# Refining a three-helix minibinder against a CGNR zinc finger protein

## The target and its site

The target is a CGNR zinc finger domain-containing protein from Bordetella; the sequence used may be a single domain of it. The binder is a 72-residue minibinder of three helices. All structures and outcomes here are computed, not measured: a model's judgement of each interface, rather than an assay, decided whether a candidate ranked higher or lower. Whether any of these designs really binds is unknown.

Target sequence: MDNSGGQRWGPESFVGGHPYLDFLNTGGGKTKARDVRGFADWAGLLDWLAAAGQLEPGERAGLQRLAAGRPARAALDRLVAHRENAYEVLAAVAHGLPPPAAGVARLENDLRAALRHATLRLSAPGPGAWRVDAAAAGLDLPRHRLALAAQTLIADGLLPRLRQCEACSWLFLDTSRGGRRRWCSMATCGNRAKARRHYRAQSPAD

Starting binder sequence: RPLAYLSAEELREAIRAALRRLRRRRAAGDASDDDDSVLSKLEYMERNFKRYRKSPEGVRAFGRRLEELLAS

Predicted starting complex, target first:
């Protein structure tokens, strides 16, 4: 649960139903606040990227080499700033509210920057895609790749299913048959919420 | 009148009044699953209201959302 000695990214970390939401959920997760930063350092980010399937062969070693003697902390801070802004935008959307205009503008700028570091790849028989040029992106490769992942969430008709967990800050896509999923995970937030409700029912306040 | 026509201050008070009512119901052990779900959504609105209070469009959107939540 609270293993502060090393970050371990198991199945409970990947409950958003979309890669970009799994990225947003590297922050928060205990309360309704964004109470967990997620990435303590560059190595922790690389661990998450690997677990999330966001690294191509050789990229982990390359990003480790680039970080030696370089300001990887600044690149990590830019990624976290992107994450927190996108979270605020998408949380508003999940609640059926207009997102903050400044936040939308920043997200748009991040997408434009990612595209400037990407090449359109058309190959048969596979689907075409924008691919981030690792050499051009350098230490910002993770930020640009994840920003492009947001495009499929935003553009592909998925936003009507976007929900915020009722017990913590995390966001997820509700693909349940009834459209009434309340928590990011029944095994964690759902069970804790039901336990708290049960406790209150046995001991109502005066 | 429709909650979308409330002033920003009236709307903030309506959100707070709904929160107080639902929190009292929860404390008394009388809250349904639906009440708890609405409470969670109103808490988001209260936390974020300041961001929207100077935007006529934002205030109207909050009013419509509050109306939806209280109707269901």
């Amino acid at each position: 649960m609270d293993n502060s000695g090393g970050q371990r990214w198991g199945p409970e970390s990947f409950v958003g139903g979309h890669p970009y939401l799994d990225f947003l959920n590297t922050g928060g997760g205990k309360t309704k606040a964004r109470d967990v930063r997620g990435f303590a350092d560059w190595a922790g980010l690389l661990d998450w990227l690997a677990a999330a399937g966001q690294l191509e062969p050789g990229e982990r070693a390359g990003l480790q080499r680039l970080a030696a003697g370089r300001p990887a902390r600044a690149a990590l801070d830019r990624l976290v700033a992107h994450r927190e802004n996108a979270y605020e935008v998408l949380a508003a959307v999940a609640h059926g509210l207009p997102p903050p205009a400044a936040g939308v503008a920043r997200l748009e700028n991040d997408l434009r920057a990612a595209l400037r570091h990407a090449t359109l790849r058309l190959s048969a028989p596979g689907p075409g895609a924008w691919r981030v040029d690792a050499a051009a992106a350098g230490l910002d490769l993770p930020r640009h790749r994840l920003a492009l992942a947001a495009q499929t969430l935003i553009a592909d008709g998925l936003l009507p299913r976007l929900r915020q967990c009722e017990a913590c800050s995390w966001l997820f896509l509700d693909t349940s048959r009834g459209g009434r999923r309340r928590w990011c995970s029944m095994a964690t937030c759902g069970n804790r919420a039901k336990a708290r409700r049960h406790y209150r029912a046995q001991s109502p306040a005066d | 009148r429709p909650l979308a026509y409330l002033s920003a201050e009236e709307l903030r008070e309506a959100i707070r009044a709904a929160l107080r009512r639902l929190r009292r119901r929860r404390a008394a052990g009388d809250a349904s699953d639906d009440d708890d779900s609405v409470l969670s959504k109103l808490e988001y609105m209260e936390r974020n209201f300041k961001r929207y209070r100077k935007s006529p469009e934002g205030v109207r959107a909050f009013g419509r959302r509050l109306e939806e939540l209280l109707a269901s």

The site on the target combines three kinds of surface. R182, R197 and R200 form a strongly basic region, with P204 and A205 nearby. A91, A92, L97, P98 and P100 offer a largely nonpolar surface beside H95. Between and around these lie E88, K32, Q164 and E166. In the starting model, the binder's helix 1 and first loop faced the arginines, helix 2 ran across the whole site, and helix 3 met L97 and P98.

## Helix 1 and the first loop

The first candidate carried three edits: R to E at position 26, A to Y at position 31 and R to H at position 51. Its predicted affinity was about level with the start, which remained the best design so far. Binder R26 had sat against target R200, like charge facing like, and E26 formed a salt bridge there instead. Y31 kept the backbone H-bond to R197, but H51 lost R51's contact with P100. Salt bridges from D33 to R182 and from K41 to E166 also disappeared, while D36 gained one to R182. These losses may have offset the better charge match at position 26.

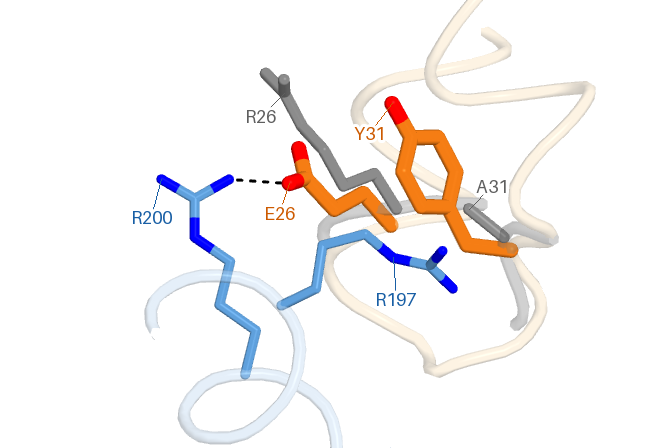
Close-up of R to E at position 26 and A to Y at position 31, near target residues R197 and R200, with old side chains gray, new ones orange and the target blue. In every panel, a dashed line is a polar contact in that particular model; a bond that most other predictions lack is treated as absent in the text.

The next candidate had one edit, A to L at position 28, near the end of helix 1. It brought no clear predicted change, and the start was kept. A28 had only grazed target P204 and A205, and L28 made no steady contact with either. With so little contact to lose, a small effect is unsurprising.

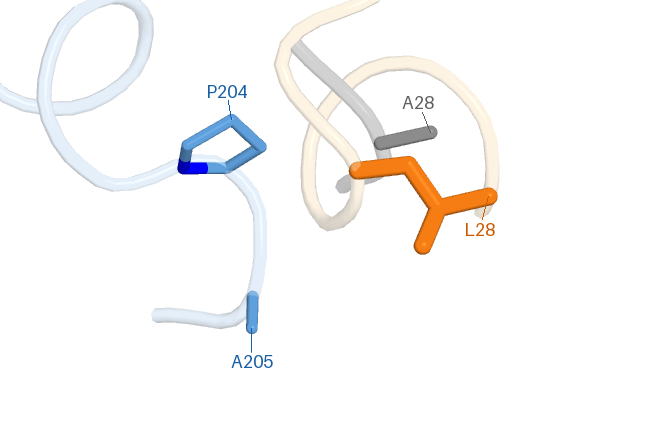
Close-up of A to L at position 28, near target residues P204 and A205.

## Helix 2 between the arginines and the prolines

Three edits came together in the next candidate: D to Y at position 33, M to L at position 45 and A to V at position 61. It underperformed the start in silico and was set aside. D33 had formed salt bridges with target R182 and R197; Y33 still lay against R197 but carried no charge to pair with either arginine. L45 touched L97 lightly, and V61 held A61's place against P98. The lost charge pairing is a likely contributor, though the edits were not tested apart.

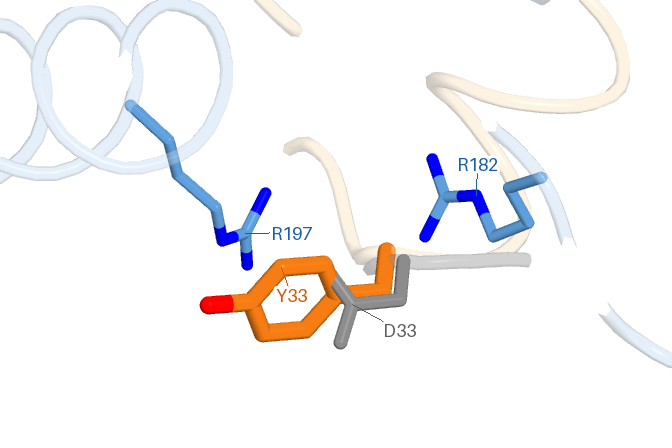
Close-up of D to Y at position 33, near target residues R182 and R197.

G to V at position 29 was then paired with R to I at position 51. A predicted loss followed, so the start stayed in place. V29 rested more firmly against target A201 and P204 than G29 had, and I51 still met P100 as R51 did. The contacts therefore do not explain the result.

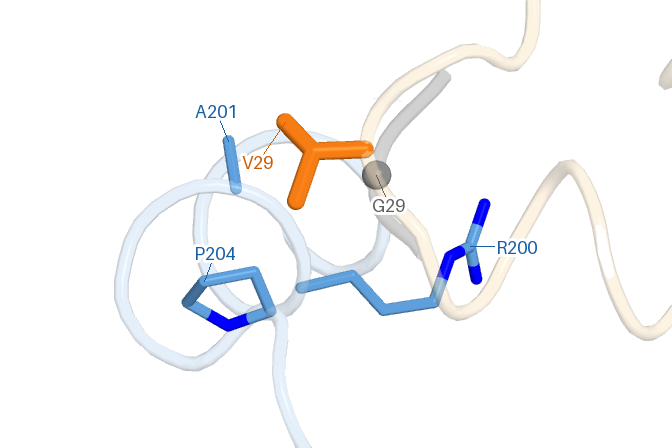
Close-up of G to V at position 29, near target residues R200, A201 and P204.

## Helix 3 at L97 and helix 1 at P204

A single edit followed on helix 3, F to R at position 62. The predicted loss was large, and the candidate was dropped. F62 had lain against target L97. R62 still reached that leucine, but Y52 of the binder lost its side-chain H-bond to the backbone of P98. A charged side chain is a poor match for a nonpolar leucine, which probably accounts for part of the drop.

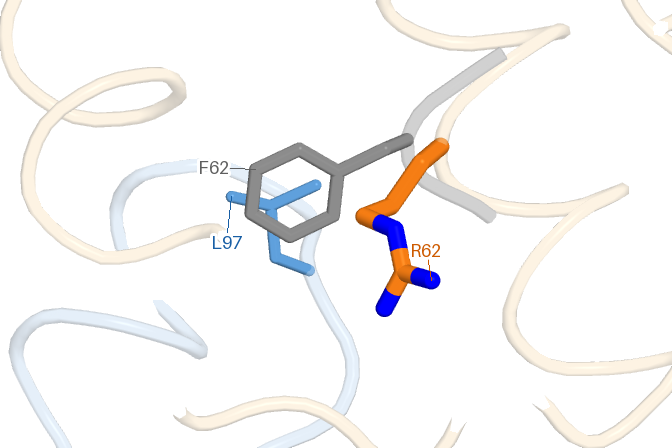
Close-up of F to R at position 62, near target residue L97.

Position 28 was edited again, this time A to Y. Predicted affinity neither rose nor fell noticeably, and the start was retained. Y28 brushed P204 much as A28 had, but no longer met A205. The added aromatic ring found no firm partner, in keeping with the flat result.

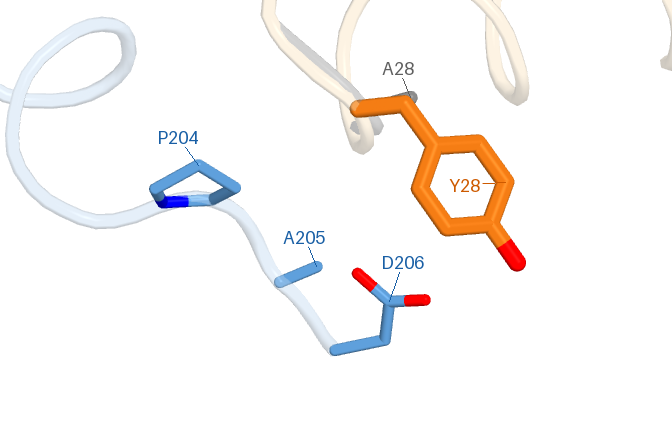
Close-up of A to Y at position 28, near target residues P204, A205 and D206.

## The middle of helix 2 and its acidic start

The next edit was N to H at position 48, on helix 2. It outperformed the start in silico and became the best design so far. N48 had made no steady contact with the target, whereas H48 lightly touched E88. Histidine can carry positive charge, which would suit an acidic neighbour, but so slight a contact supports this reason only weakly.

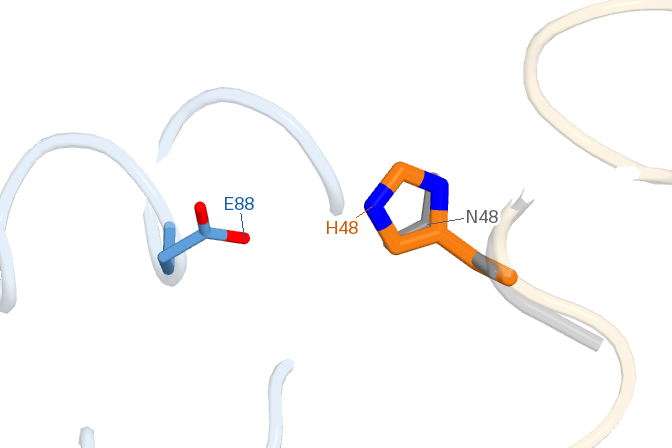
Close-up of N to H at position 48, near target residue E88.

On that new background came D to E at position 36. The outcome was a predicted tie, so D36 stayed. D36 had formed salt bridges with target R197 and R200; E36 only skimmed those arginines, along with R182 and E166. S37 gained an H-bond to R182. Both side chains are acidic, which may be why the exchange cost so little.

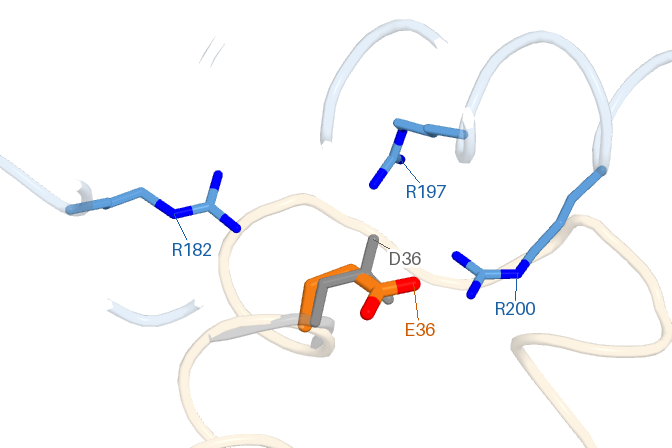
Close-up of D to E at position 36, near target residues R182, R197 and R200.

## Helix 1 at R200 and the binder's two ends

Another candidate combined R to A at position 26, M to Q at position 45 and A to D at position 71. Predicted affinity decreased, and none of the three was carried forward. A26 removed the like charge near target R200 but left only a light touch there. Q45 met L97 as faintly as M45 had, D71 reached nothing, and Y52 lost its contact with L97. Polar Q45 beside a nonpolar patch is one possible cause, but the three edits cannot be separated here.

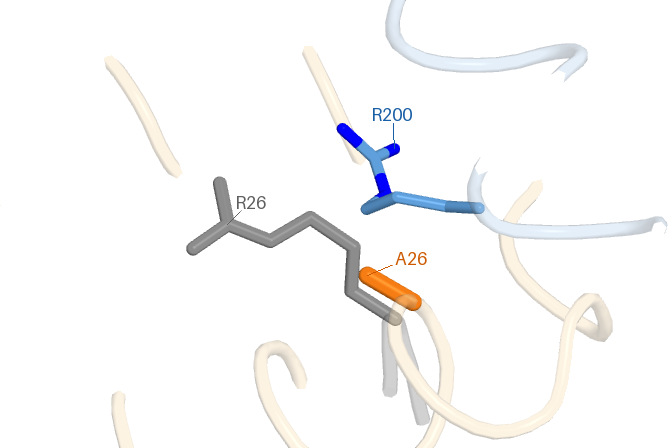
Close-up of R to A at position 26, near target residue R200.

A to E at position 4 and D to E at position 36 were tried next as a pair. The candidate was expected neither to help nor to hurt, and the best design so far was unchanged. E4, in the leading loop, stayed clear of the target, as A4 had. E36 kept the salt bridge with R200 but not the one with R197, and S37 again gained an H-bond to R182. Preserving the negative charge at position 36 fits the neutral result.

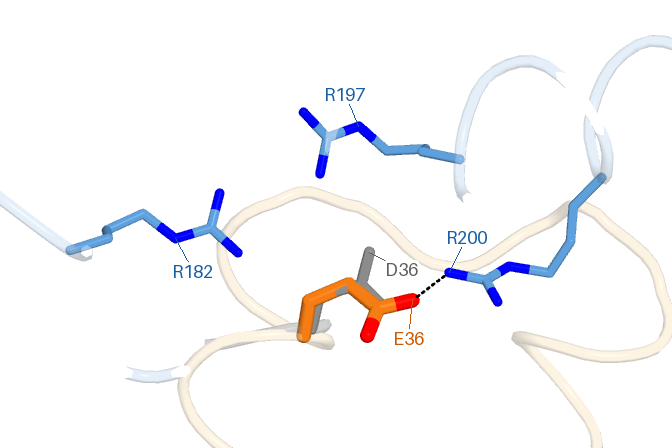
Close-up of D to E at position 36, near target residues R182, R197 and R200.

## The centre of helix 2 beside E166

Two edits then fell at the centre of helix 2: S to D at position 40 and Y to N at position 44. Together they were expected to hurt badly, and the candidate was rejected. S40 had used its side chain to H-bond the backbone of target E166; D40 instead placed a like charge near E166, while forming a salt bridge with K32. Y44 had covered A91, H95 and L97 and H-bonded the backbone of A92, but N44 met only H95. Losing a large aromatic side chain from a nonpolar patch probably mattered, though the share of each edit is unknown.

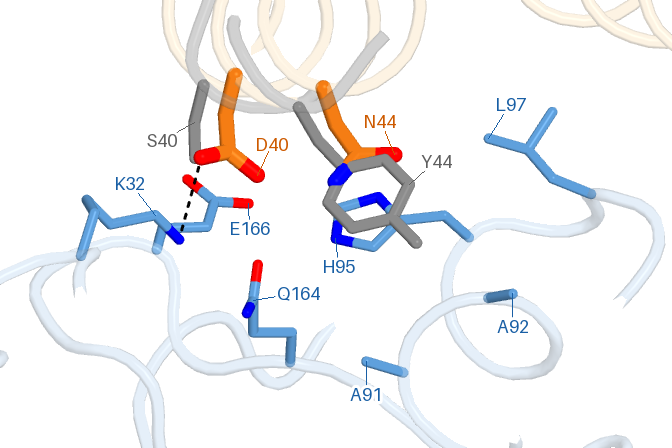
Close-up of S to D at position 40 and Y to N at position 44, near target residues K32, A91, A92, H95, L97, Q164 and E166.

## Helix 1 revisited, and helix 3 at H95 and L97

A to V at position 14, R to A at position 26 and A to D at position 71 made up the next candidate. It showed a predicted gain, and all three edits entered the best design so far. V14 and D71 made no steady contact with the target. A26 took a like charge away from R200, which may have helped. Yet R26A and A71D had also appeared in a weaker candidate alongside M45Q, so the credit cannot be assigned.

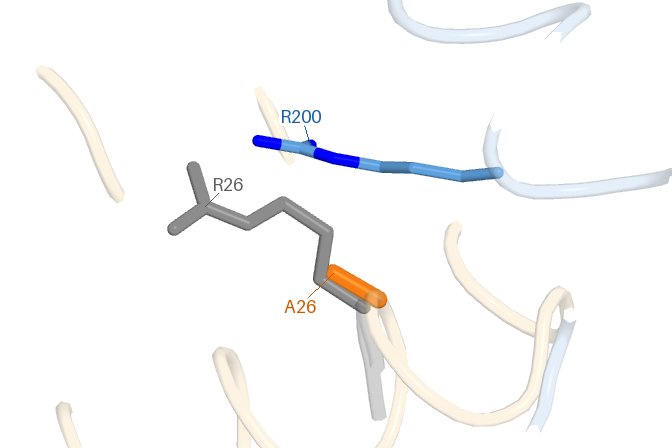
Close-up of R to A at position 26, near target residue R200.

Three aromatic edits came next: S to F at position 37, F to W at position 62 and R to F at position 65. The set brought a severe predicted loss and was discarded. Before the change, S37 H-bonded E166, F62 touched L97 lightly, and R65 H-bonded the backbone of H95 while resting on H95 and L97. Afterwards the model could not place the binder with confidence, so there are no new contacts to interpret. F37 and F65 cannot make the side-chain H-bonds they replaced, a plausible part of the cause.

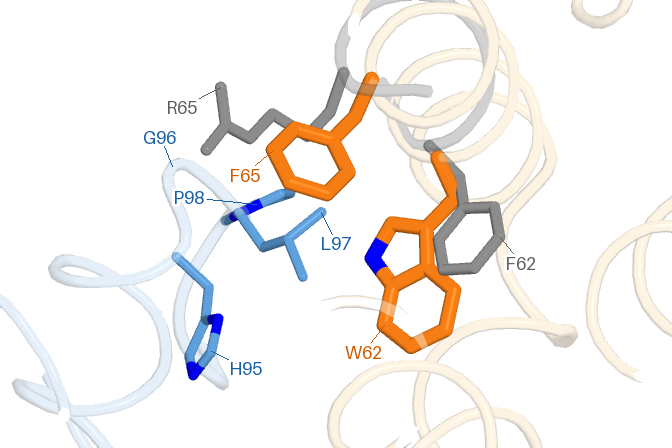
Close-up of F to W at position 62 and R to F at position 65, near target residues H95, G96, L97 and P98.

D to E at position 36 was repeated alone on the updated background. Predicted affinity again held steady, and D36 was kept. D36 had bridged R197; E36 bridged both R182 and R197, while the backbone H-bond from S32 to R197 was lost. The extra charge pairing may simply have balanced that loss.

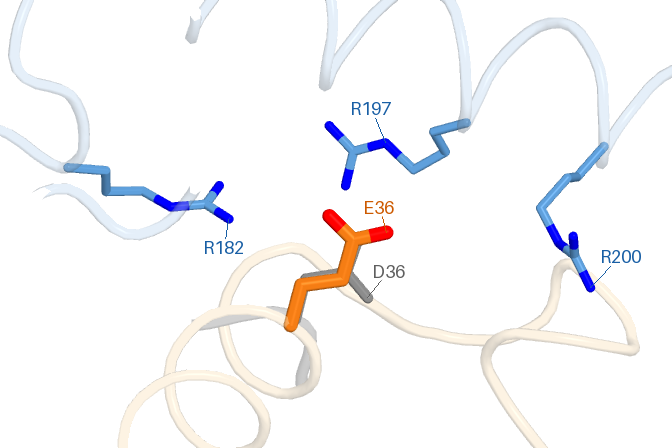
Close-up of D to E at position 36, near target residues R182, R197 and R200.

## The leading segment and the first turn

The leading loop received two edits, A to E at position 4 and L to F at position 6. This candidate outperformed its parent in silico and became the best design so far. Neither position met the target before or after, so the contacts do not explain the gain. Any benefit may arise within the binder itself.

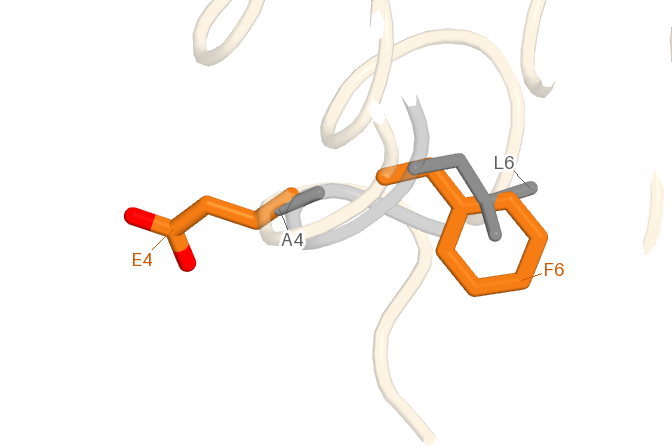
Close-up of A to E at position 4 and L to F at position 6, with no target residue near enough to be drawn.

Around the first turn, A to F at position 26, A to I at position 28 and G to N at position 29 were combined. Predicted affinity fell, and the parent was retained. F26 lay against target R197 and R200, but I28 lost its light touch on P204, and N29 merely brushed A201. Backbone H-bonds from A27 to A205 and from S32 to R197 vanished, and D33 lost its salt bridge with R182, although D36 gained one. The bulkier side chains may have disturbed this backbone pairing.

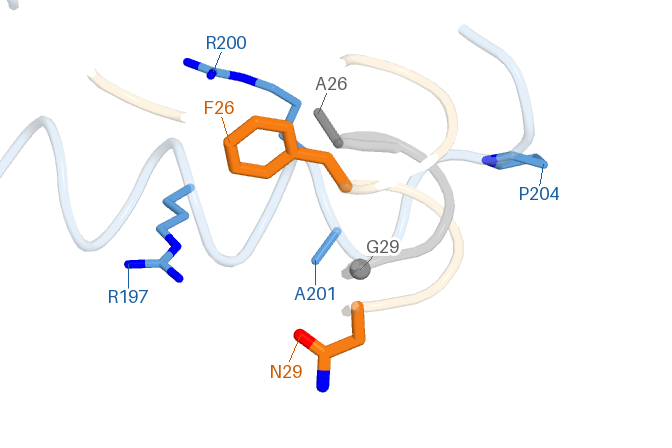
Close-up of A to F at position 26 and G to N at position 29, near target residues R197, R200, A201 and P204.

The loop was edited once more, with A to S at position 31. No meaningful predicted difference appeared, and A31 remained. The H-bond to R197 comes from the binder's backbone at this position and was present with either residue, which fits the result.

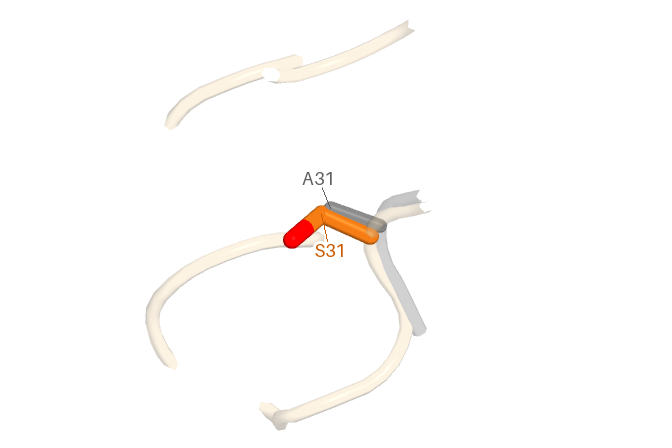
Close-up of A to S at position 31, with no target residue near enough to be drawn.

## The start and centre of helix 2

The next candidate joined S to D at position 32, D to F at position 33 and Y to I at position 44. It fared far worse in the predictions and was not adopted. S32 had made a backbone H-bond to R197, D33 had bridged R182 and R197, and Y44 had covered A91, A92, H95 and L97 while H-bonding the backbone of A92. No trustworthy placement of the edited binder emerged, so its contacts cannot be read. F33 lacks the charge, and I44 the hydroxyl, that served those positions, which plausibly contributed.

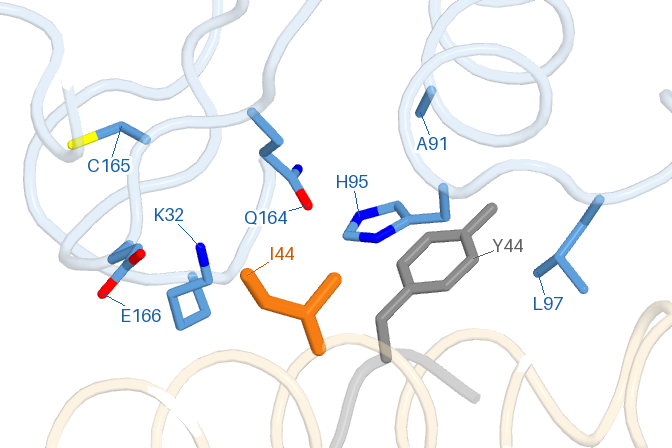
Close-up of Y to I at position 44, near target residues K32, A91, H95, L97, Q164, C165 and E166.

## The final design

The overall best was the candidate that added E4 and F6, which also carries V14, A26, H48 and D71. It ranked far above the start, a large predicted gain, and its modelled interface is confident.

Final binder sequence: RPLEYFSAEELREVIRAALRRLRRRAAAGDASDDDDSVLSKLEYMERHFKRYRKSPEGVRAFGRRLEELLDS

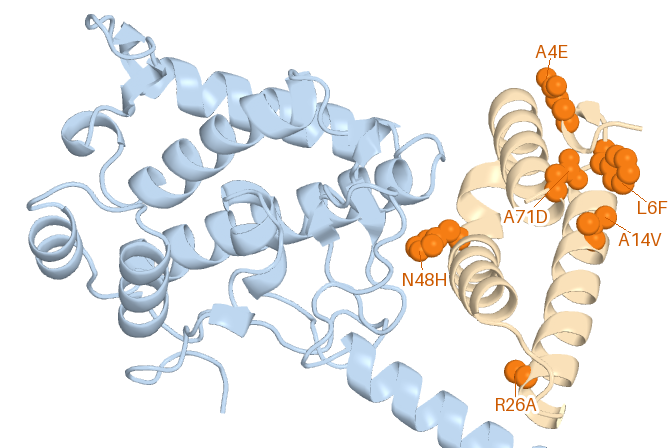
The whole final complex, with the target pale blue, the binder pale orange and the side chains that differ from the start shown as orange spheres.

## What this target wants from a binder

The predictions favor acidic side chains facing the target's arginines. D33 bridges R182 and R197, and both candidates that replaced it with an uncharged aromatic ranked lower, though always alongside other edits. At position 36, D and E performed alike, so the charge seems to matter more than the length.

The nonpolar patch favors Y44 and F62. Replacing Y44 with N or I accompanied large predicted losses, again in combinations; F62 to R did so alone. W62 was tried only within a failed group, so it remains unresolved. Nearby, polar S37, S40 and R65 supply side-chain H-bonds and are best kept, and a negative charge at position 40 risks facing E166.

Position 26 looks better small than bulky, and without a positive charge near R200, but no trial isolated it. Position 28 tolerated L and Y, and position 31 tolerated S, since its H-bond comes from the backbone. G29 is safest left alone, as both groups that changed it lost ground. H48 is the one gain traced to a single edit. The benefits linked to positions 4, 6, 14 and 71 came without target contact, a reminder that residues away from the interface can also shift a prediction.